# Antibody substitutions against a Methanomicrobiales glutaredoxin domain-containing protein

Target, a glutaredoxin domain-containing protein from Methanomicrobiales: MAEVILYSQEKHPQCEVLKGALREQGVPYQEINIRTPEAVSELKRHGCLALEPPVIGVRMQDRFANVLTNDDLFWDGNLIREAVRDLVTGIR

Starting Fv, with heavy (HC) and light (LC) chains each numbered sequentially: VH: QVQLVQSGAEVKKPGASVKVSCKASGYTSTFDRLHWVRQAPGQGLEWMGETKIANGKTTYNEKFKGKATMTRDTSTSTAYMELSSLRSEDTAVYYCTIARFIVRALQYWGQGTLVTVSS VL: DIVMTQTPLSLSVTPGQPASISCRSSQSLLLNYYYNRLEWYLQKPGQSPKLLIYKISDRASGVPDRFSGSGSGTDFTLKISRVEAEDVGVYYCFQSSRSSGTFGQGTKLEIK

Modelled complex:
Amino acid sequence: MAEVILYSQEKHPQCEVLKGALREQGVPYQEINIRTPEAVSELKRHGCLALEPPVIGVRMQDRFANVLTNDDLFWDGNLIREAVRDLVTGIR
Amino acid sequence: QVQLVQSGAEVKKPGASVKVSCKASGYTSTFDRLHWVRQAPGQGLEWMGETKIANGKTTYNEKFKGKATMTRDTSTSTAYMELSSLRSEDTAVYYCTIARFIVRALQYWGQGTLVTVSS
Amino acid sequence: DIVMTQTPLSLSVTPGQPASISCRSSQSLLLNYYYNRLEWYLQKPGQSPKLLIYKISDRASGVPDRFSGSGSGTDFTLKISRVEAEDVGVYYCFQSSRSSGTFGQGTKLEIK
């Protein structure tokens, strides 16, 4: 079963939109502040420097499988309509 | 499942341009990356670049910057690759291929489009 | 840019015998260990390429278990435990651990 990790920031409107969409679809996730040392270190190991929140990490069987950046999730500042559906489909 | 169907073979003269299309049918994902790969006659595969389907942003192989333009039209589920200032060494089969989110490998391939450049 | 070098460039194998194909990168691919974007593709005569192995050692859906991949750093290997007639074609390794993907030159496999 895939683990969804949300790398977020406080008082960030796009993070709130994404969390709302994840909850609406019943997607369980662990939330980690994107500025913490462990988040920075993990994202850096995947070549993910200077990332704008939110960022979704996906782990499968304790392996870090992939990262969806803000640029993958949002278009013109708005959550892409199908993003959470496609996340769910992709991790099943 | 997704199927990729490319436009037909083209014969062009040096200096012309060509635009190859790649239509996706079946399930496509926001997180799909569409790649273009070429194969000159008798030669190996050469990666040209990738486009994020969601926003149209493209990463080009440096060799093809200024030569190739990769675009997509989400309303028709069609990607395009345009080559300008054609030369005989651009004669090749051009493939489109899709990488899915989790696997991120070139999992689905079009049938290829032969572009022949001859004087 | 990373250069991928395959050896041998051609291989003639008796059916039922093993085959091994090597791929060497000009730089270590370990910099992006969690992404491990090293794949193997087979292009059968007259066909589009087909994914065999991704993430160094994971078989794609529908790929027989006689195909296996291994390696790390700069040295990677595709093995076929028992070659069958349907395995004829050209095998390519591919890396995309950096911003620009790179194929190896290809290894043509033929049946004796």

All structures and binding changes here are computational predictions, not experimental observations.

## Round 1: HC S29->G

HC S29, in CDR-H1, rested against D86 on a target helix. The predicted binding call for S29->G was a loss, so the starting Fv remained the working design. The variant had no reliable pose to inspect. Glycine removes the side chain and frees the backbone, which may have loosened the loop beside D86.

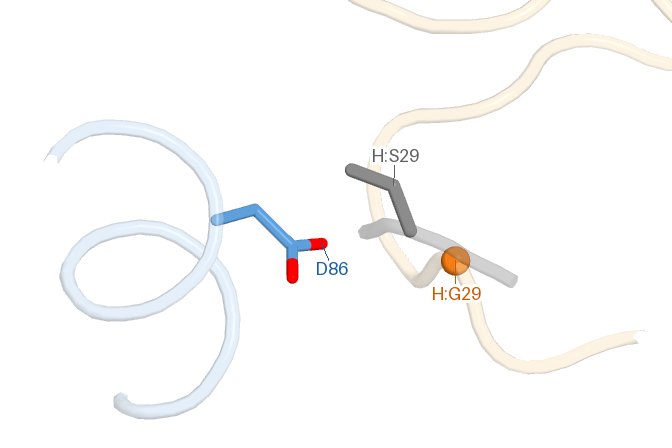
HC S29->G near target D86, with the old side chain in gray, the new one in orange and target residues in blue. The close-ups each come from a single predicted structure, whose polar contacts are dashed; the text follows the consensus of the predictions, so the two can differ.

## Round 2: HC S29->G/HC I102->Y

The same glycine was paired with a substitution in CDR-H3, where HC I102 lay against target strand residues V58 and M60. On this prediction, the pair would make binding much weaker, and it was dropped. No dependable pose emerged. The loss exceeded that of glycine alone, suggesting that tyrosine added a cost of its own.

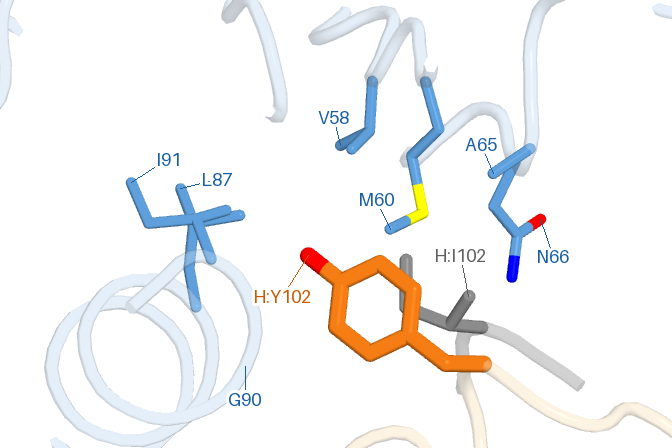
HC I102->Y among target V58, M60, N66 and G90.

## Round 3: HC K52->R

HC K52, in CDR-H2, formed salt bridges with the target's helical D71 and D72. With K52->R, modelled binding came out far weaker than for the working design, so lysine stayed. The new contacts were uncertain. Arginine keeps the charge, so its longer reach and broad, flat tip probably suited this aspartate pair less well.

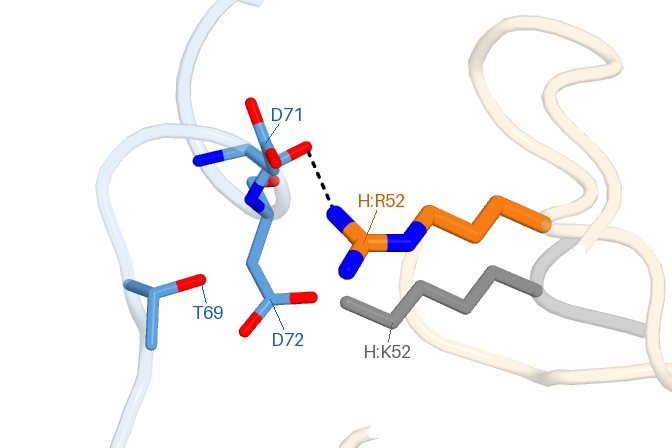
HC K52->R beside target T69, D71 and D72.

## Round 4: HC Y27->E/LC N32->A

HC Y27, in CDR-H1, hydrogen-bonded to target D86 and leaned on T89, while LC N32, in CDR-L1, only grazed target R45 and H46. Together the substitutions left the predicted hold much looser, and neither was kept. The model could not place the variant with confidence. Swapping a hydrogen-bond donor for a negative charge near D86 looked unfavorable, but the alanine's share was unknown.

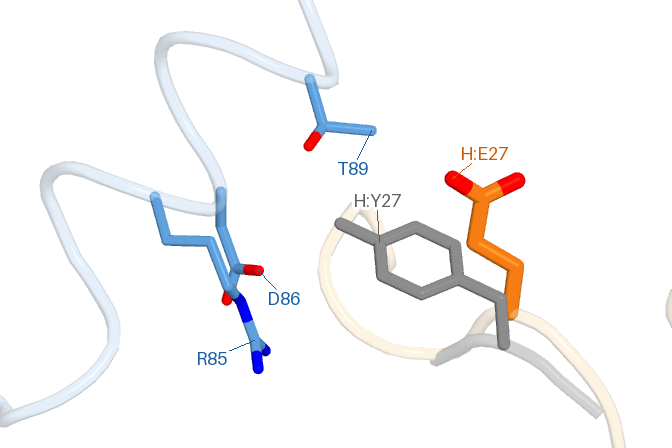
HC Y27->E, laid onto the earlier design's pose, with target R85, D86 and T89.

## Round 5: HC I102->Y

This time tyrosine alone replaced HC I102, the neighbor of target V58 and M60. The computed call was a loss, and isoleucine stayed. Without a trustworthy pose, my guess was that a long ring with a polar tip fitted this nonpolar patch less well than a compact, branched side chain.

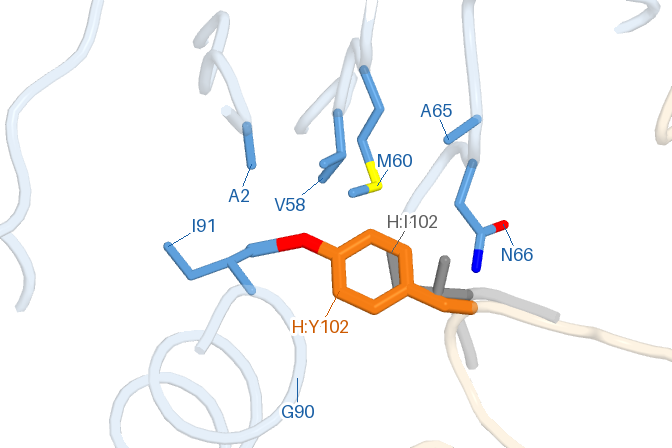
HC I102->Y with target V58, M60, A65, N66, G90 and I91.

## Round 6: HC K57->E

HC K57, in CDR-H2, lay against target D71 and made a salt bridge with it. On this prediction, K57->E would weaken binding sharply, so it was discarded. The pose was unresolved, but the charge reversal offered a likely reason: it replaced attraction to D71 with repulsion.

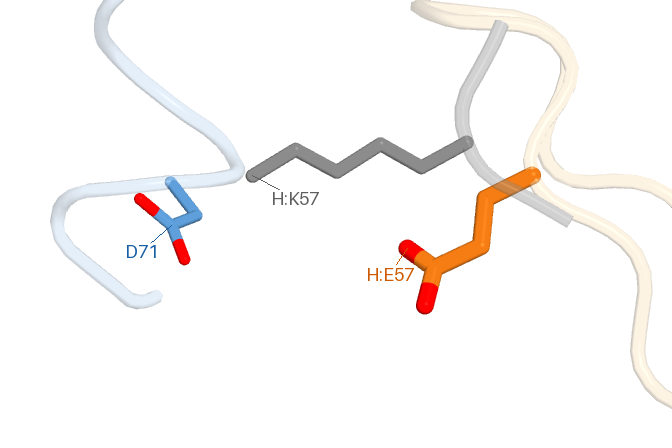
HC K57->E next to target D71.

## Round 7: HC F31->L

HC F31, in CDR-H1, nestled among target L68, D72, L73, A83, D86 and L87. With F31->L, predicted binding came out weaker, and the working design was unchanged. No firm pose was available. Leucine is also hydrophobic, but probably could not match the ring's flat shape in this largely nonpolar site.

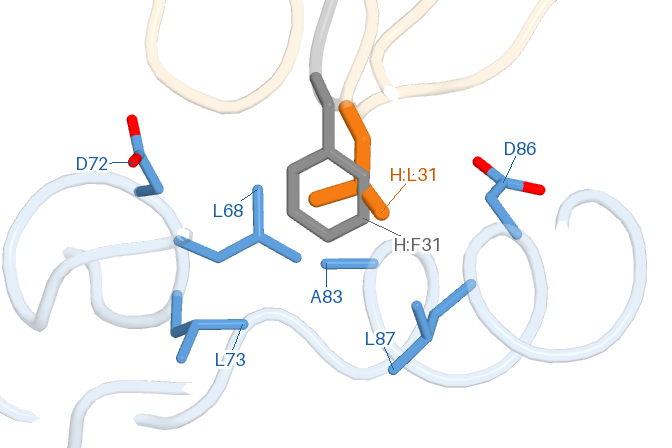
HC F31->L amid target L68, D72, L73, A83, D86 and L87.

## Round 8: HC S29->D

HC S29, beside target D86, now became aspartate. That left the modelled hold far looser, and serine was retained. The pose was again uncertain, though adjacent carboxylates would be expected to repel. Taken with the glycine result, this suggested that the position suited a small, neutral side chain.

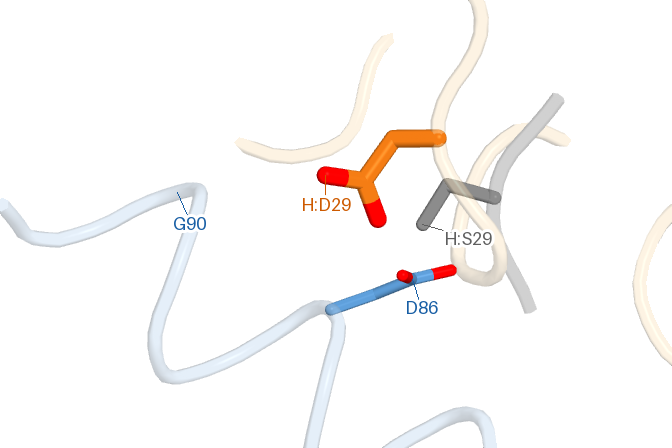
HC S29->D near target D86 and G90.

## Round 9: LC Y34->H

LC Y34, in CDR-L1, touched target R45 and H46 on a helix and F64 on a strand. The predicted call for Y34->H was a loss, so it was set aside. Its contacts could not be assigned reliably. Histidine's smaller, more polar ring may have offered too little packing surface.

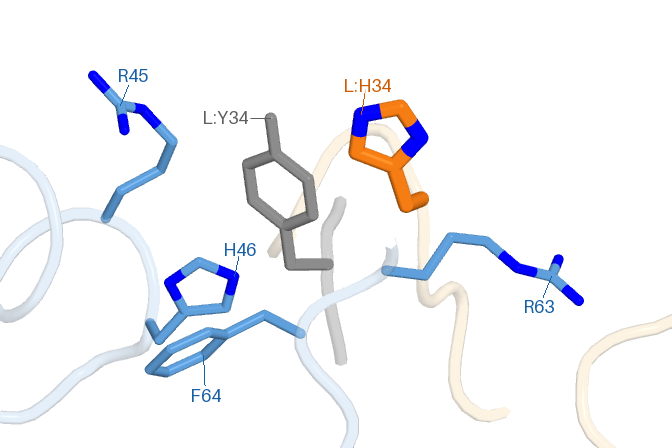
LC Y34->H with target R45, H46, R63 and F64.

## Round 10: HC T28->D/HC I102->L

HC T28, in CDR-H1, just brushed target R85, and HC I102 sat against V58 and M60. On this prediction, the pair would make binding much weaker, so neither went forward. There was no convincing pose. Aspartate brought negative charge into the loop facing D86, and leucine moved the side-chain branch point at 102. Either could have been responsible.

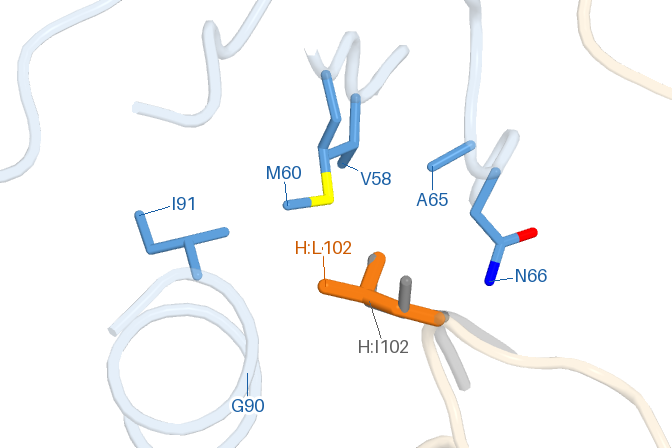
HC I102->L among target V58, M60, G90 and I91.

## Round 11: LC Y34->W

LC Y34, against target R45, H46 and F64, was next replaced by tryptophan. With Y34->W, computed binding came out stronger, and this became the working design.

W34 kept H46 and reached N66, giving up R45 and F64. Elsewhere, HC F101 picked up target I91. Since histidine had lost ground here, a larger aromatic surface seemed helpful, perhaps by spanning the gap between helix and strand.

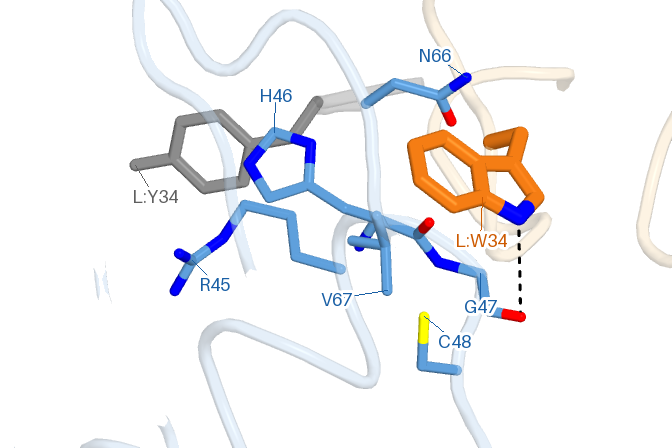
LC Y34->W near target R45, H46, N66 and V67, with the old binder laid onto the new pose.

## Round 12: HC F101->W

HC F101, in CDR-H3, contacted target V58, N66, L68, L87, G90 and I91, and its backbone hydrogen-bonded to N66. F101->W left the predicted hold tighter than the working design's and was carried forward.

W101 kept the hydrogen bond and the same neighbors except I91. With no new partner, the contacts did not explain the gain, although the larger indole may have filled this mostly hydrophobic site better.

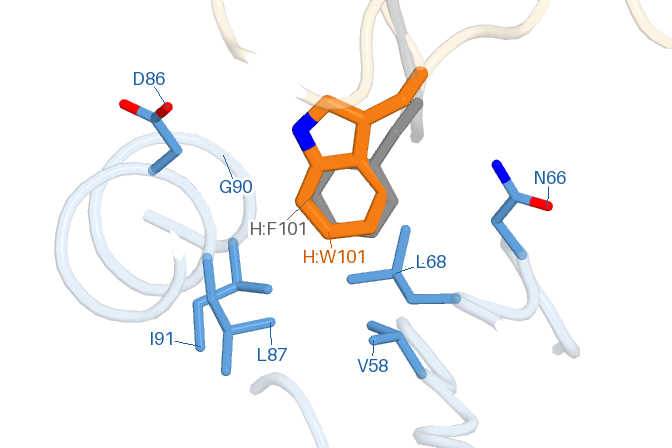
HC F101->W among target V58, N66, L68, L87, G90 and I91.

## Round 13: HC F31->W/LC K55->L

HC F31 occupied the site lined by target L68, L73, A83 and L87, while LC K55, in CDR-L2, sat near the similarly charged target R63. The computed call for the pair was a large loss, and both were dropped.

No credible pose resulted. Tryptophan may have crowded the site, which together with the leucine result at 31 would imply a close fit for phenylalanine. However, K55->L was never tried alone and could also have done harm, despite removing an apparent repulsion.

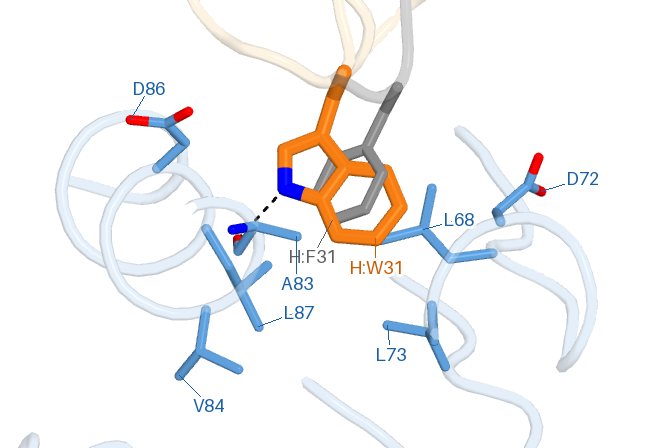
HC F31->W amid target L68, L73, A83, D86 and L87.

## Round 14: LC L30->D

LC L30, in CDR-L1, had no persistent contact with the target. On this prediction, L30->D would make binding stronger, and it joined the working design.

D30 made no lasting contact either, so direct interactions could not account for the result. A shift in loop shape was possible, as was longer-range attraction to target R45 and R63.

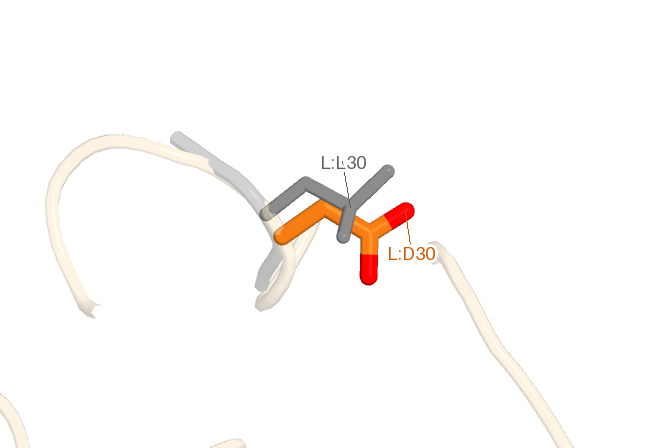
LC L30->D, with no target residue close enough to be drawn.

## Round 15: HC T28->I/LC L31->D

In the working design, neither HC T28 in CDR-H1 nor LC L31 in CDR-L1 touched the target consistently. With both substituted, modelled binding came out stronger, and both were kept.

I28 still had no regular partner, whereas D31 formed a backbone hydrogen bond with target R63. LC Y33 left H46 and gained a backbone-to-backbone hydrogen bond with F64, LC W34 settled against N66, and HC Y27 added packing on D86. This suggested that CDR-L1 had moved against the target strand, but neither substitution could be credited separately.

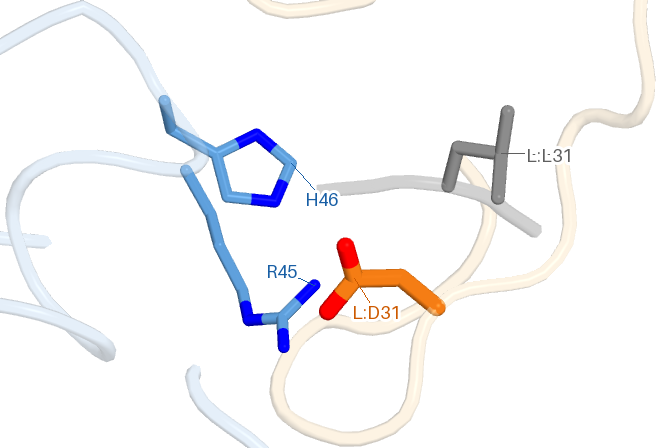
LC L31->D near target R45 and H46, with the old binder laid onto the new pose.

## The final design and what the target wants

The best design overall carried HC T28->I/HC F101->W/LC L30->D/LC L31->D/LC Y34->W. It was predicted to bind far more strongly than the starting Fv, with a confidently modelled interface.

Final sequence: VH: QVQLVQSGAEVKKPGASVKVSCKASGYISTFDRLHWVRQAPGQGLEWMGETKIANGKTTYNEKFKGKATMTRDTSTSTAYMELSSLRSEDTAVYYCTIARWIVRALQYWGQGTLVTVSS VL: DIVMTQTPLSLSVTPGQPASISCRSSQSLDDNYWYNRLEWYLQKPGQSPKLLIYKISDRASGVPDRFSGSGSGTDFTLKISRVEAEDVGVYYCFQSSRSSGTFGQGTKLEIK

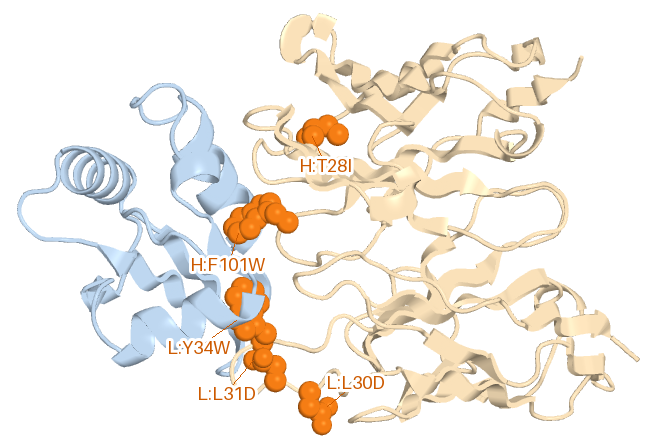
The whole final complex, with the target in pale blue, the binder in pale orange and side chains that differ from the start as orange spheres.

The predictions favored well-fitted hydrophobic side chains on the target surface around V58, M60, L68 and L87. That meant phenylalanine at HC 31, tryptophan at HC 101 and isoleucine at HC 102. Leucine at 31 and tyrosine at 102 each weakened predicted binding.

The target's acidic residues favored positive charges and hydrogen-bond donors. HC R33, K52 and K57 paired with the D71 and D72 patch, and HC N55 hydrogen-bonded to D71. HC Y27 and T30 hydrogen-bonded to D86, with the small, neutral S29 alongside.

On the light-chain side, the predictions favored a large aromatic at LC 34, where tryptophan ended up against target H46, F64, N66 and V67. Beside it, LC Y33 and Y35 made backbone hydrogen bonds with F64. Aspartate helped at LC 30 for unclear reasons and was part of a favorable pair at LC 31.

The models argued against negative charge facing target D71 or D86, arginine at HC 52, glycine at HC 29 and histidine at LC 34. Acidic substitutions were favored only in CDR-L1, the loop facing the target's basic R45 and R63.